The target is bacterial dihydrofolate reductase.

Target sequence: MEHDIRIIVCIARNNAIGKDNGLLYHLRDDLKRFKALTTGHTVLMGRRTFESLPKGALPDRRNIVLTKQNIQWPRTETYASLQEALEHCGPDEEIFIIGGSSVYREALPLARILYLTEVDDIPESADTFFPSIDMSQWKETEREHRHSDEQNEKSFSFVVLERKDSE

Starting minibinder sequence: MSEKEKKKKKIIKLFKRVMKLLKEIFEEVPDDGDDDNYEDYEILYKFKRELKKLKKEFKDGSMDLDVLKAKLEKLRRKMQRFMMYNND

Structure prediction before any mutation:
Amino acid sequence: MEHDIRIIVCIARNNAIGKDNGLLYHLRDDLKRFKALTTGHTVLMGRRTFESLPKGALPDRRNIVLTKQNIQWPRTETYASLQEALEHCGPDEEIFIIGGSSVYREALPLARILYLTEVDDIPESADTFFPSIDMSQWKETEREHRHSDEQNEKSFSFVVLERKDSE
Amino acid sequence: MSEKEKKKKKIIKLFKRVMKLLKEIFEEVPDDGDDDNYEDYEILYKFKRELKKLKKEFKDGSMDLDVLKAKLEKLRRKMQRFMMYNND
Repeated sequence: MEHDIRIIVCIARNNAIGKDNGLLYHLRDDLKRFKALTTGHTVLMGRRTFESLPKGALPDRRNIVLTKQNIQWPRTETYASLQEALEHCGPDEEIFIIGGSSVYREALPLARILYLTEVDDIPESADTFFPSIDMSQWKETEREHRHSDEQNEKSFSFVVLERKDSE
Repeated sequence: MSEKEKKKKKIIKLFKRVMKLLKEIFEEVPDDGDDDNYEDYEILYKFKRELKKLKKEFKDGSMDLDVLKAKLEKLRRKMQRFMMYNND
């Protein structure tokens, strides 16, 4: 069964996505977009990303955490692998991969839509990076540029990439 | 300007960013006397205490500047994660 797997990620010009299990930039509009896209759907993440969330499970979403540890968190489901988690997801379920880098890498070959926030910056330092995107496999369907302001530290673009049909 | 003075200026700028973000977060959490927001205020006061501690260590010169900057950046990132819960 093929699932509706989507990736949502904020990336810098050098593909950096984070440091110390945290976000690189304060972009209020990106947080609003994240909430708008994922609310009512499923978010799937690795253990380190989940543990970085100060209030645990994100409200109004099905929260799935990948871990091999025998740990249970309130308002979550835990599975040892992406494949195991997918076995418990429905055919019409929209599944948003929200990090970290190892989960992004595993999910990228399976994803049908990428929701990118492309930040116009190269960060001074980062320890987590998004895998290279083979643009021959992806069609850019949306791009919207936003300027920096008091609530958005850098200029950036909201970008949607859809996987090209192999047929 | 020395490298140490450049680091101090970057850290001062980072303190200002963190203080602005903390103010933004406090403005997002309802302050109508409702006890339903207790967990949020507990987390916000934890952020405030950590920020106060880092300011003291910066003023006292008691912490390596690279370590202090890293801790302050880490605090900022936790605060941004907190905003994932209550933004509209």

All structures and outcomes here come from computation, and none has been measured in an experiment.

## Variant 1: N87V

How would binding shift if the binder took on N87V? It is predicted to strengthen greatly, and this variant becomes the current lead.

Asn87, in the loop after the binder's third helix, rests against the target's Leu31 and hydrogen-bonds to its backbone. Valine gives up that bond but packs against the target's Arg28, Leu31 and Lys32, while its own backbone bonds to Lys35. The binder's Met83 loses contact with Arg28. Arginine and lysine have greasy stems, which probably suit a nonpolar neighbour.

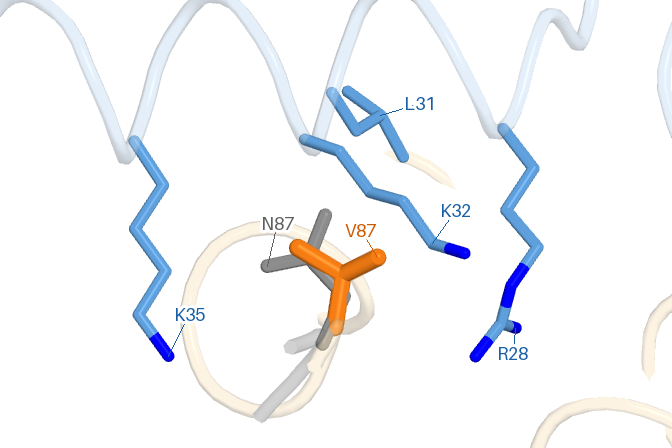
N87V beside target Arg28, Leu31, Lys32 and Lys35, with the old side chain gray, the new one orange and the target's residues blue. The close-ups each come from a single predicted structure, whose polar contacts are dashed; some don't hold up in repeat predictions, and the text doesn't count them.

## Variant 2: Y85Q

How does Y85Q affect the favourability of binding? The predicted favourability falls sharply, so the current lead stays.

Tyr85, on the binder's third helix, lies against the target's loop at Pro54, Lys55, Gly56, Leu58 and Pro59, and hydrogen-bonds to the backbone of Lys55 and Gly56. Glutamine keeps both bonds and reaches Leu53, but no longer packs against Gly56 or either proline. The binder's Met84 also trades the target's Leu53 and Leu58 for Leu31. Hydrogen bonds alone apparently cannot replace the broad ring.

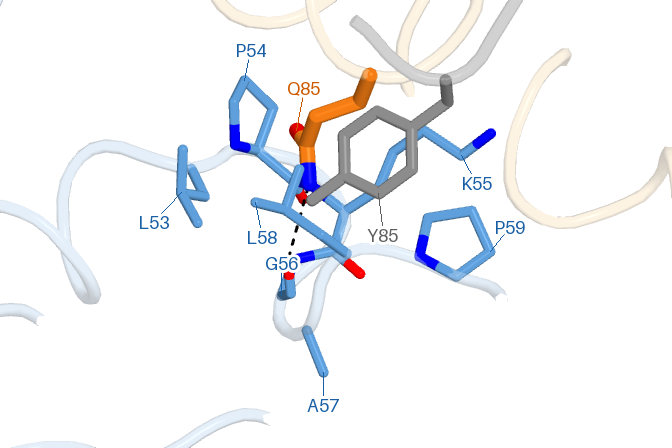
Y85Q and the target's residues Leu53 through Pro59.

## Variant 3: I43E

Is it true that I43E would leave binding unaffected? No, predicted binding drops, and the substitution is set aside.

Ile43, on the binder's second helix, packs against the target's Lys55. Glutamate might seem a natural partner for lysine, yet it forms no salt bridge and only grazes the target's Pro54. Nonpolar contact with the lysine's stem seems more useful here.

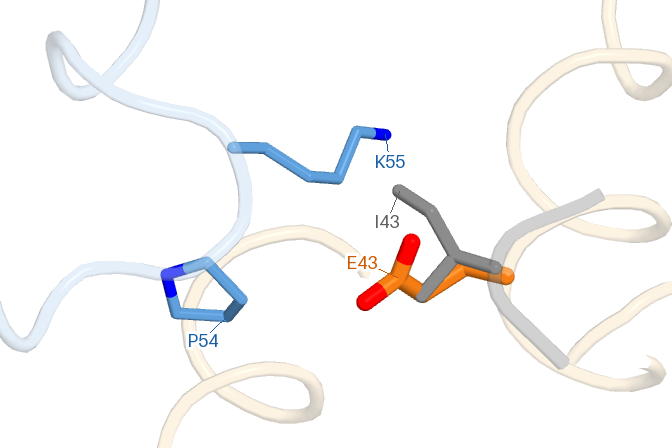
I43E with target Pro54 and Lys55.

## Variant 4: Y85T and D88Q

Are Y85T and D88Q together likely to strengthen binding? No, they are predicted to weaken it greatly, and neither is kept.

The binder's terminal Asp88 only brushes the target's Arg28, Lys32 and Lys35, whereas Tyr85 makes extensive contact. The variant has no reliably modelled position on the target, so its new contacts are unknown. Losing the ring is a plausible cause, but the two effects cannot be separated.

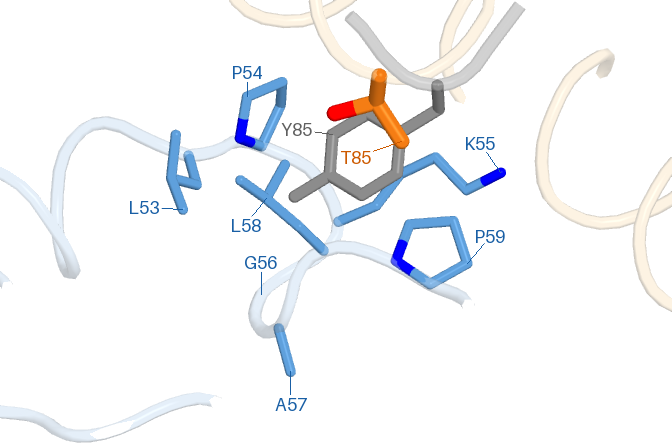
Y85T and the target's loop from Leu53 to Pro59.

## Variant 5: F82Q

How would F82Q change the interaction with the target? It would likely weaken it, so Phe82 remains.

On the binder's third helix, both phenylalanine and glutamine pack against the target's Pro54 and Lys55. Elsewhere, the binder's Lys10 loses its salt bridge to the target's Glu124, and Met83 leaves the target's His26. The local contacts explain little, although an aromatic face may cover proline better than a polar amide does.

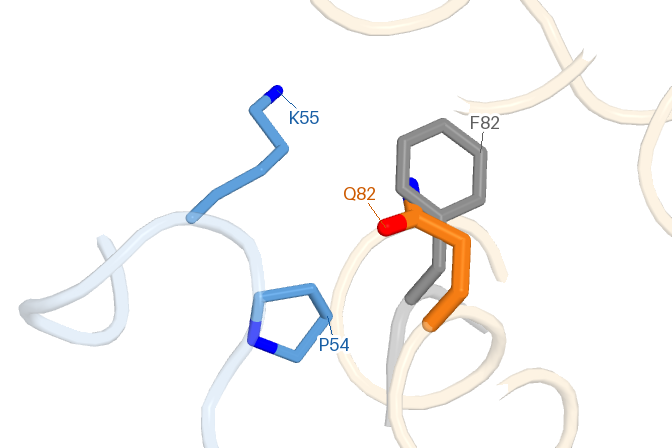
F82Q next to target Pro54 and Lys55.

## Variant 6: D40E

How would binding shift with D40E? It would probably weaken, and the current lead is unchanged.

Asp40, on the binder's second helix, forms a salt bridge with the target's Lys55, and so does glutamate. The contacts do not account for the loss, though the longer, more flexible side chain may cost more to hold in place.

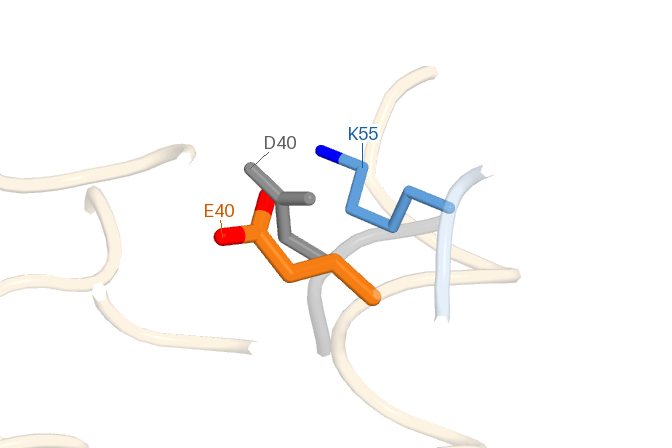
D40E with target Lys55.

## Variant 7: Y85M

What does Y85M do to the favourability of binding? It goes down steeply in the prediction, so the substitution is dropped.

Methionine is sizeable and nonpolar, but lacks the flat ring and hydroxyl that the binder's Tyr85 presents to the target's loop. No dependable bound arrangement emerges, suggesting that greasiness alone is insufficient.

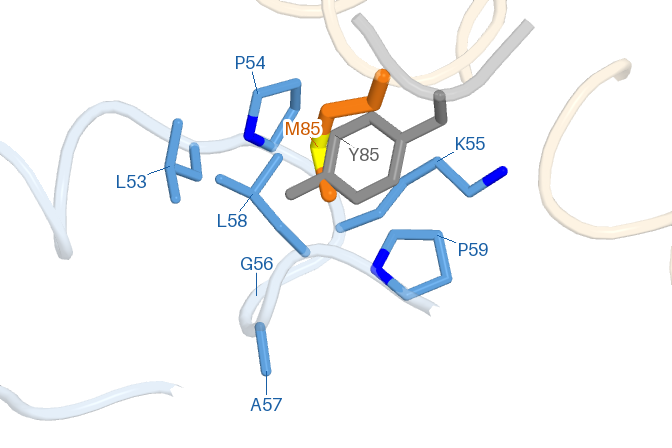
Y85M beside the target's stretch from Leu53 to Pro59.

## Variant 8: E39G and I43E

Would E39G and I43E together leave binding unaffected? No, binding is expected to drop, and the pair is not carried forward.

Both sit on the binder's second helix. Glu39 makes only slight contact with the target's Lys55, and glycine makes no lasting contact at all. Glu43 again gives up Lys55 and just skims the target's Pro54. Since I43E is unfavourable alone, it could explain the result; glycine's own effect is unclear.

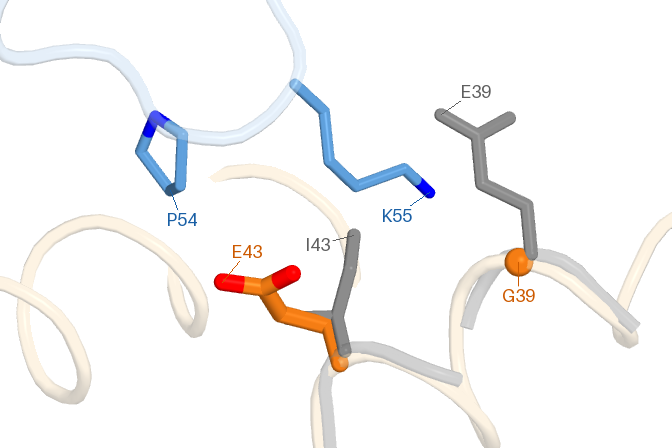
E39G and I43E with target Pro54 and Lys55.

## Variant 9: Y85V

Is Y85V likely to strengthen binding? No, it probably weakens it severely, and the binder keeps Tyr85.

The model again cannot place the binder with confidence. Short, branched valine presumably cannot span the target's loop from Pro54 to Pro59, and its side chain offers no hydrogen bond.

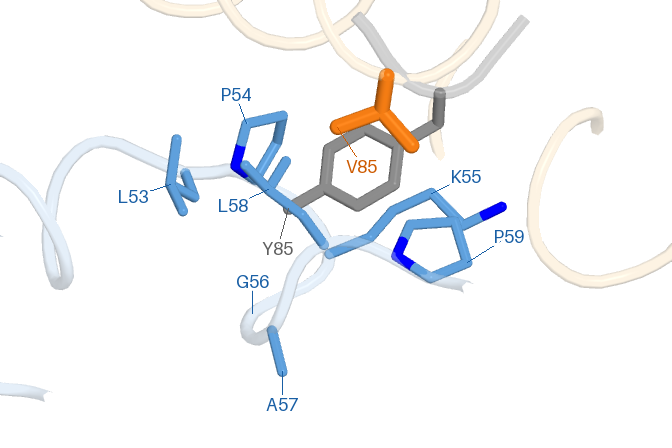
Y85V and target residues Leu53 through Pro59.

## Variant 10: K69R

How would K69R change the interaction? It likely wouldn't change it appreciably, so the current lead stands.

Lys69, on the binder's third helix, is only in glancing contact with the target's Glu124. Arginine forms a salt bridge there, but pairing these charges may gain little over leaving them in water.

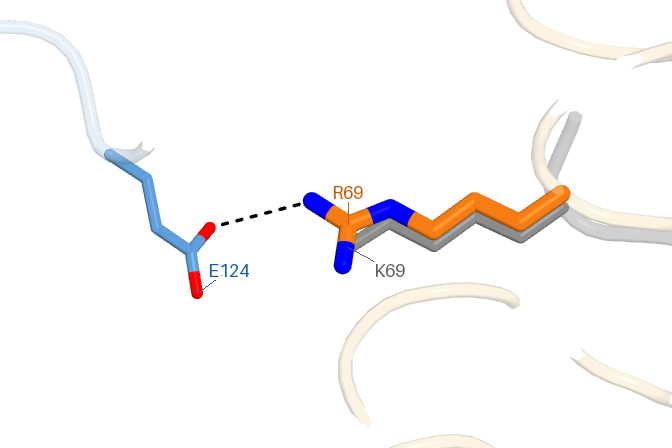
K69R with target Glu124.

## Variant 11: M83H

How would binding shift if the binder took on M83H? It is predicted to weaken greatly, and Met83 is retained.

Met83, on the binder's third helix, packs against the target's His26. With histidine, the modelled complex is too uncertain to read contacts from. A rigid, polar ring may fit poorly where a pliable, nonpolar chain lies.

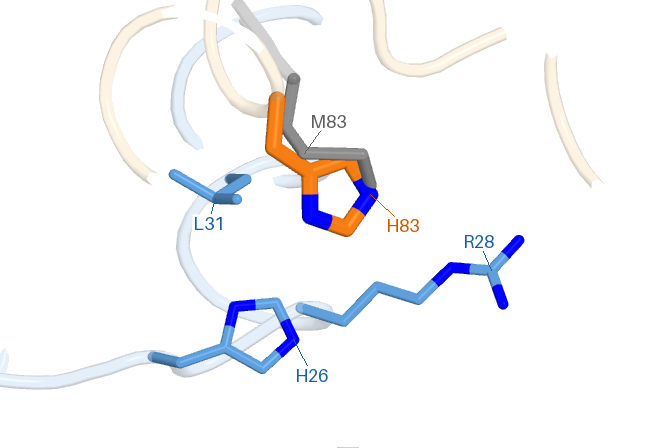
M83H among target His26, Arg28 and Leu31.

## Variant 12: Q80N and R81L

How is the favourability of binding affected by Q80N and R81L together? It is predicted to go up, and this variant becomes the current lead.

Both lie on the binder's third helix. Gln80 packs against the target's His26 and hydrogen-bonds to the Tyr25 backbone; asparagine keeps His26, moves the bond to the Leu23 backbone and packs there too. Arg81 touches the target's Leu23 and Pro54 and bonds to Ser52, whereas leucine nestles against Gly22, Leu23 and Ser52.

Other contacts shift, with the binder's Lys74 reaching the target's Asp20 and Arg76 pairing with the target's Glu153. Shorter side chains may seat the helix more snugly, but neither substitution can be credited alone.

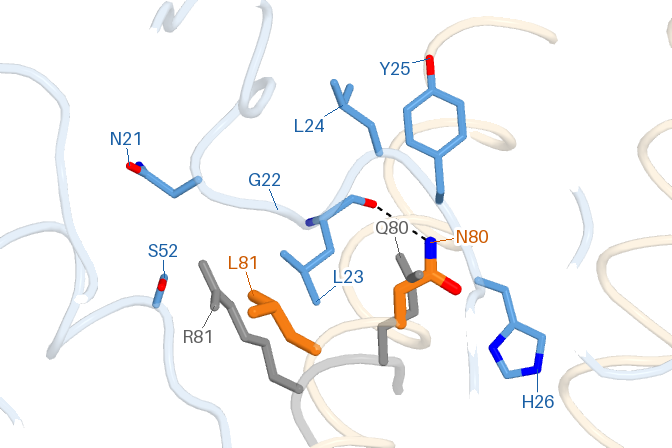
Q80N and R81L with target Asn21 through His26 and Ser52.

## Variant 13: K74N

Is it true that K74N would leave binding as it is? No, computed binding drops, so Lys74 stays.

Lys74, on the binder's third helix, packs against the target's Asp20, which the shorter asparagine hardly reaches. Despite some gains elsewhere, the binder's Arg77, Asn80 and Met84 lose contacts with the target's Leu23 or Leu24. Lysine's reach and positive charge probably suit this acidic neighbour.

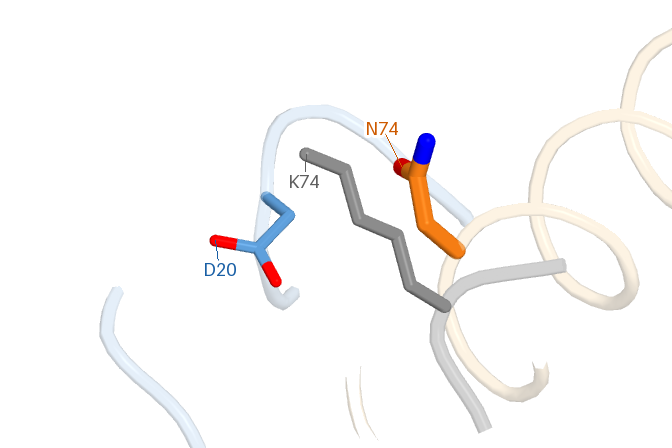
K74N beside target Asp20.

## Variant 14: Y85W

Is Y85W likely to strengthen binding? No, it probably weakens it, and the substitution is not adopted.

Tryptophan preserves the binder's packing against the target's Pro54, Lys55, Leu58 and Pro59, and adds Leu53. However, both hydrogen bonds to the Lys55 and Gly56 backbone disappear. A large ring seems to do only part of tyrosine's job.

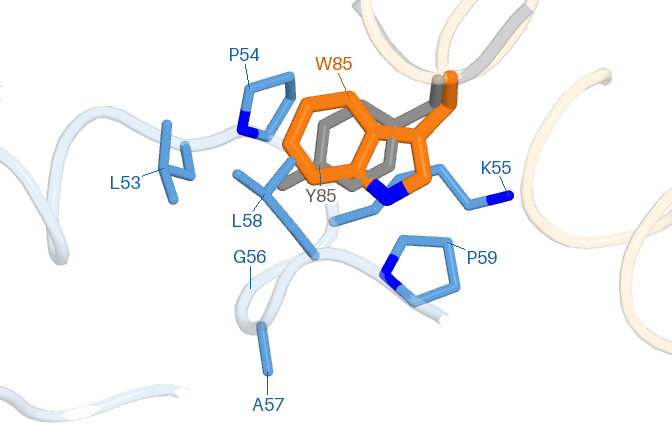
Y85W and the target's loop from Leu53 to Pro59.

## Variant 15: Y85H

How would Y85H change the interaction with the target? It is expected to weaken it, leaving the current lead in place.

Histidine keeps the bond to the target's Gly56 backbone and packs against Lys55 and Leu58, but loses both prolines and the Lys55 bond. This smaller ring appears to supply only some of tyrosine's coverage and bonding.

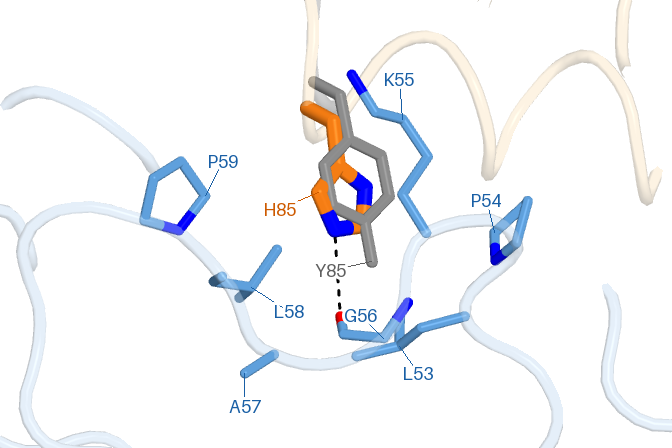
Y85H with target residues Leu53 through Pro59.

## Variant 16: E28D

How would binding shift with E28D? It would probably strengthen, and this variant becomes the current lead.

Glu28, on the binder's first helix, packs against the target's Arg28 and forms a salt bridge with it. Aspartate keeps only the bridge. Meanwhile, the binder's Met83 gains contact with that arginine, Glu24 with the target's Gln151, and Asn80 bonds to the target's Tyr25 backbone, though Met84 leaves the target's Leu23. The shorter acid may let its neighbours settle more favourably.

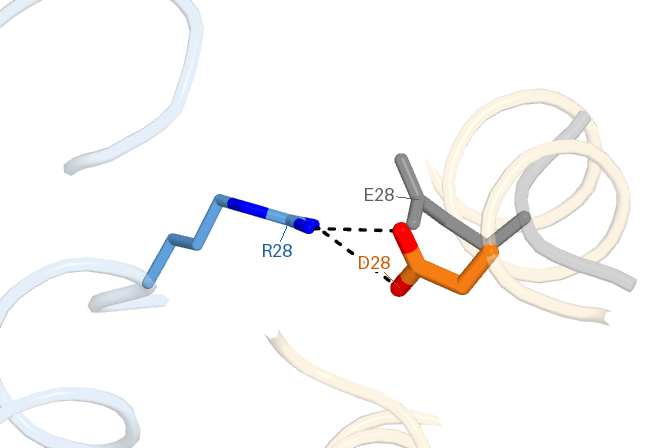
E28D with target Arg28.

## What this target wants

The best design carries E28D, Q80N, R81L and N87V. It has a confidently modelled interface and is predicted to bind far better than the starting binder.

Final sequence: MSEKEKKKKKIIKLFKRVMKLLKEIFEDVPDDGDDDNYEDYEILYKFKRELKKLKKEFKDGSMDLDVLKAKLEKLRRKMNLFMMYNVD

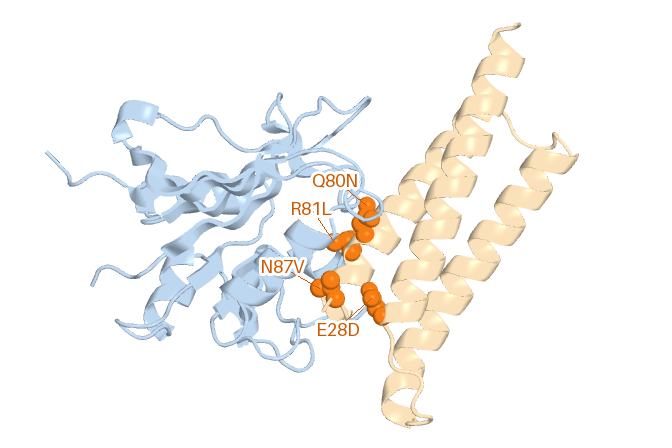
The whole final complex, with the target pale blue, the binder pale orange and side chains that differ from the start as orange spheres.

The predictions favour an interface carried by the end of the binder's third helix. Position 85 wants tyrosine, which both covers the target's Pro54 to Pro59 loop and bonds to its backbone. Around it, they favour nonpolar side chains: Phe82 against the target's Pro54, Met83 against His26 and Val87 against Leu31. The binder's Met84, never varied, packs against the target's Leu31, Phe34 and Leu58, while Asn80 and Leu81 are favoured as a pair beside the target's Leu23.

Farther out, the predictions prefer short acids at binder positions 28 and 40, facing the target's Arg28 and Lys55, with Ile43 against that lysine and Lys74 by the target's Asp20. They argue against replacing Tyr85, making binder positions 43, 82 or 83 polar, or counting on an extra salt bridge to improve binding.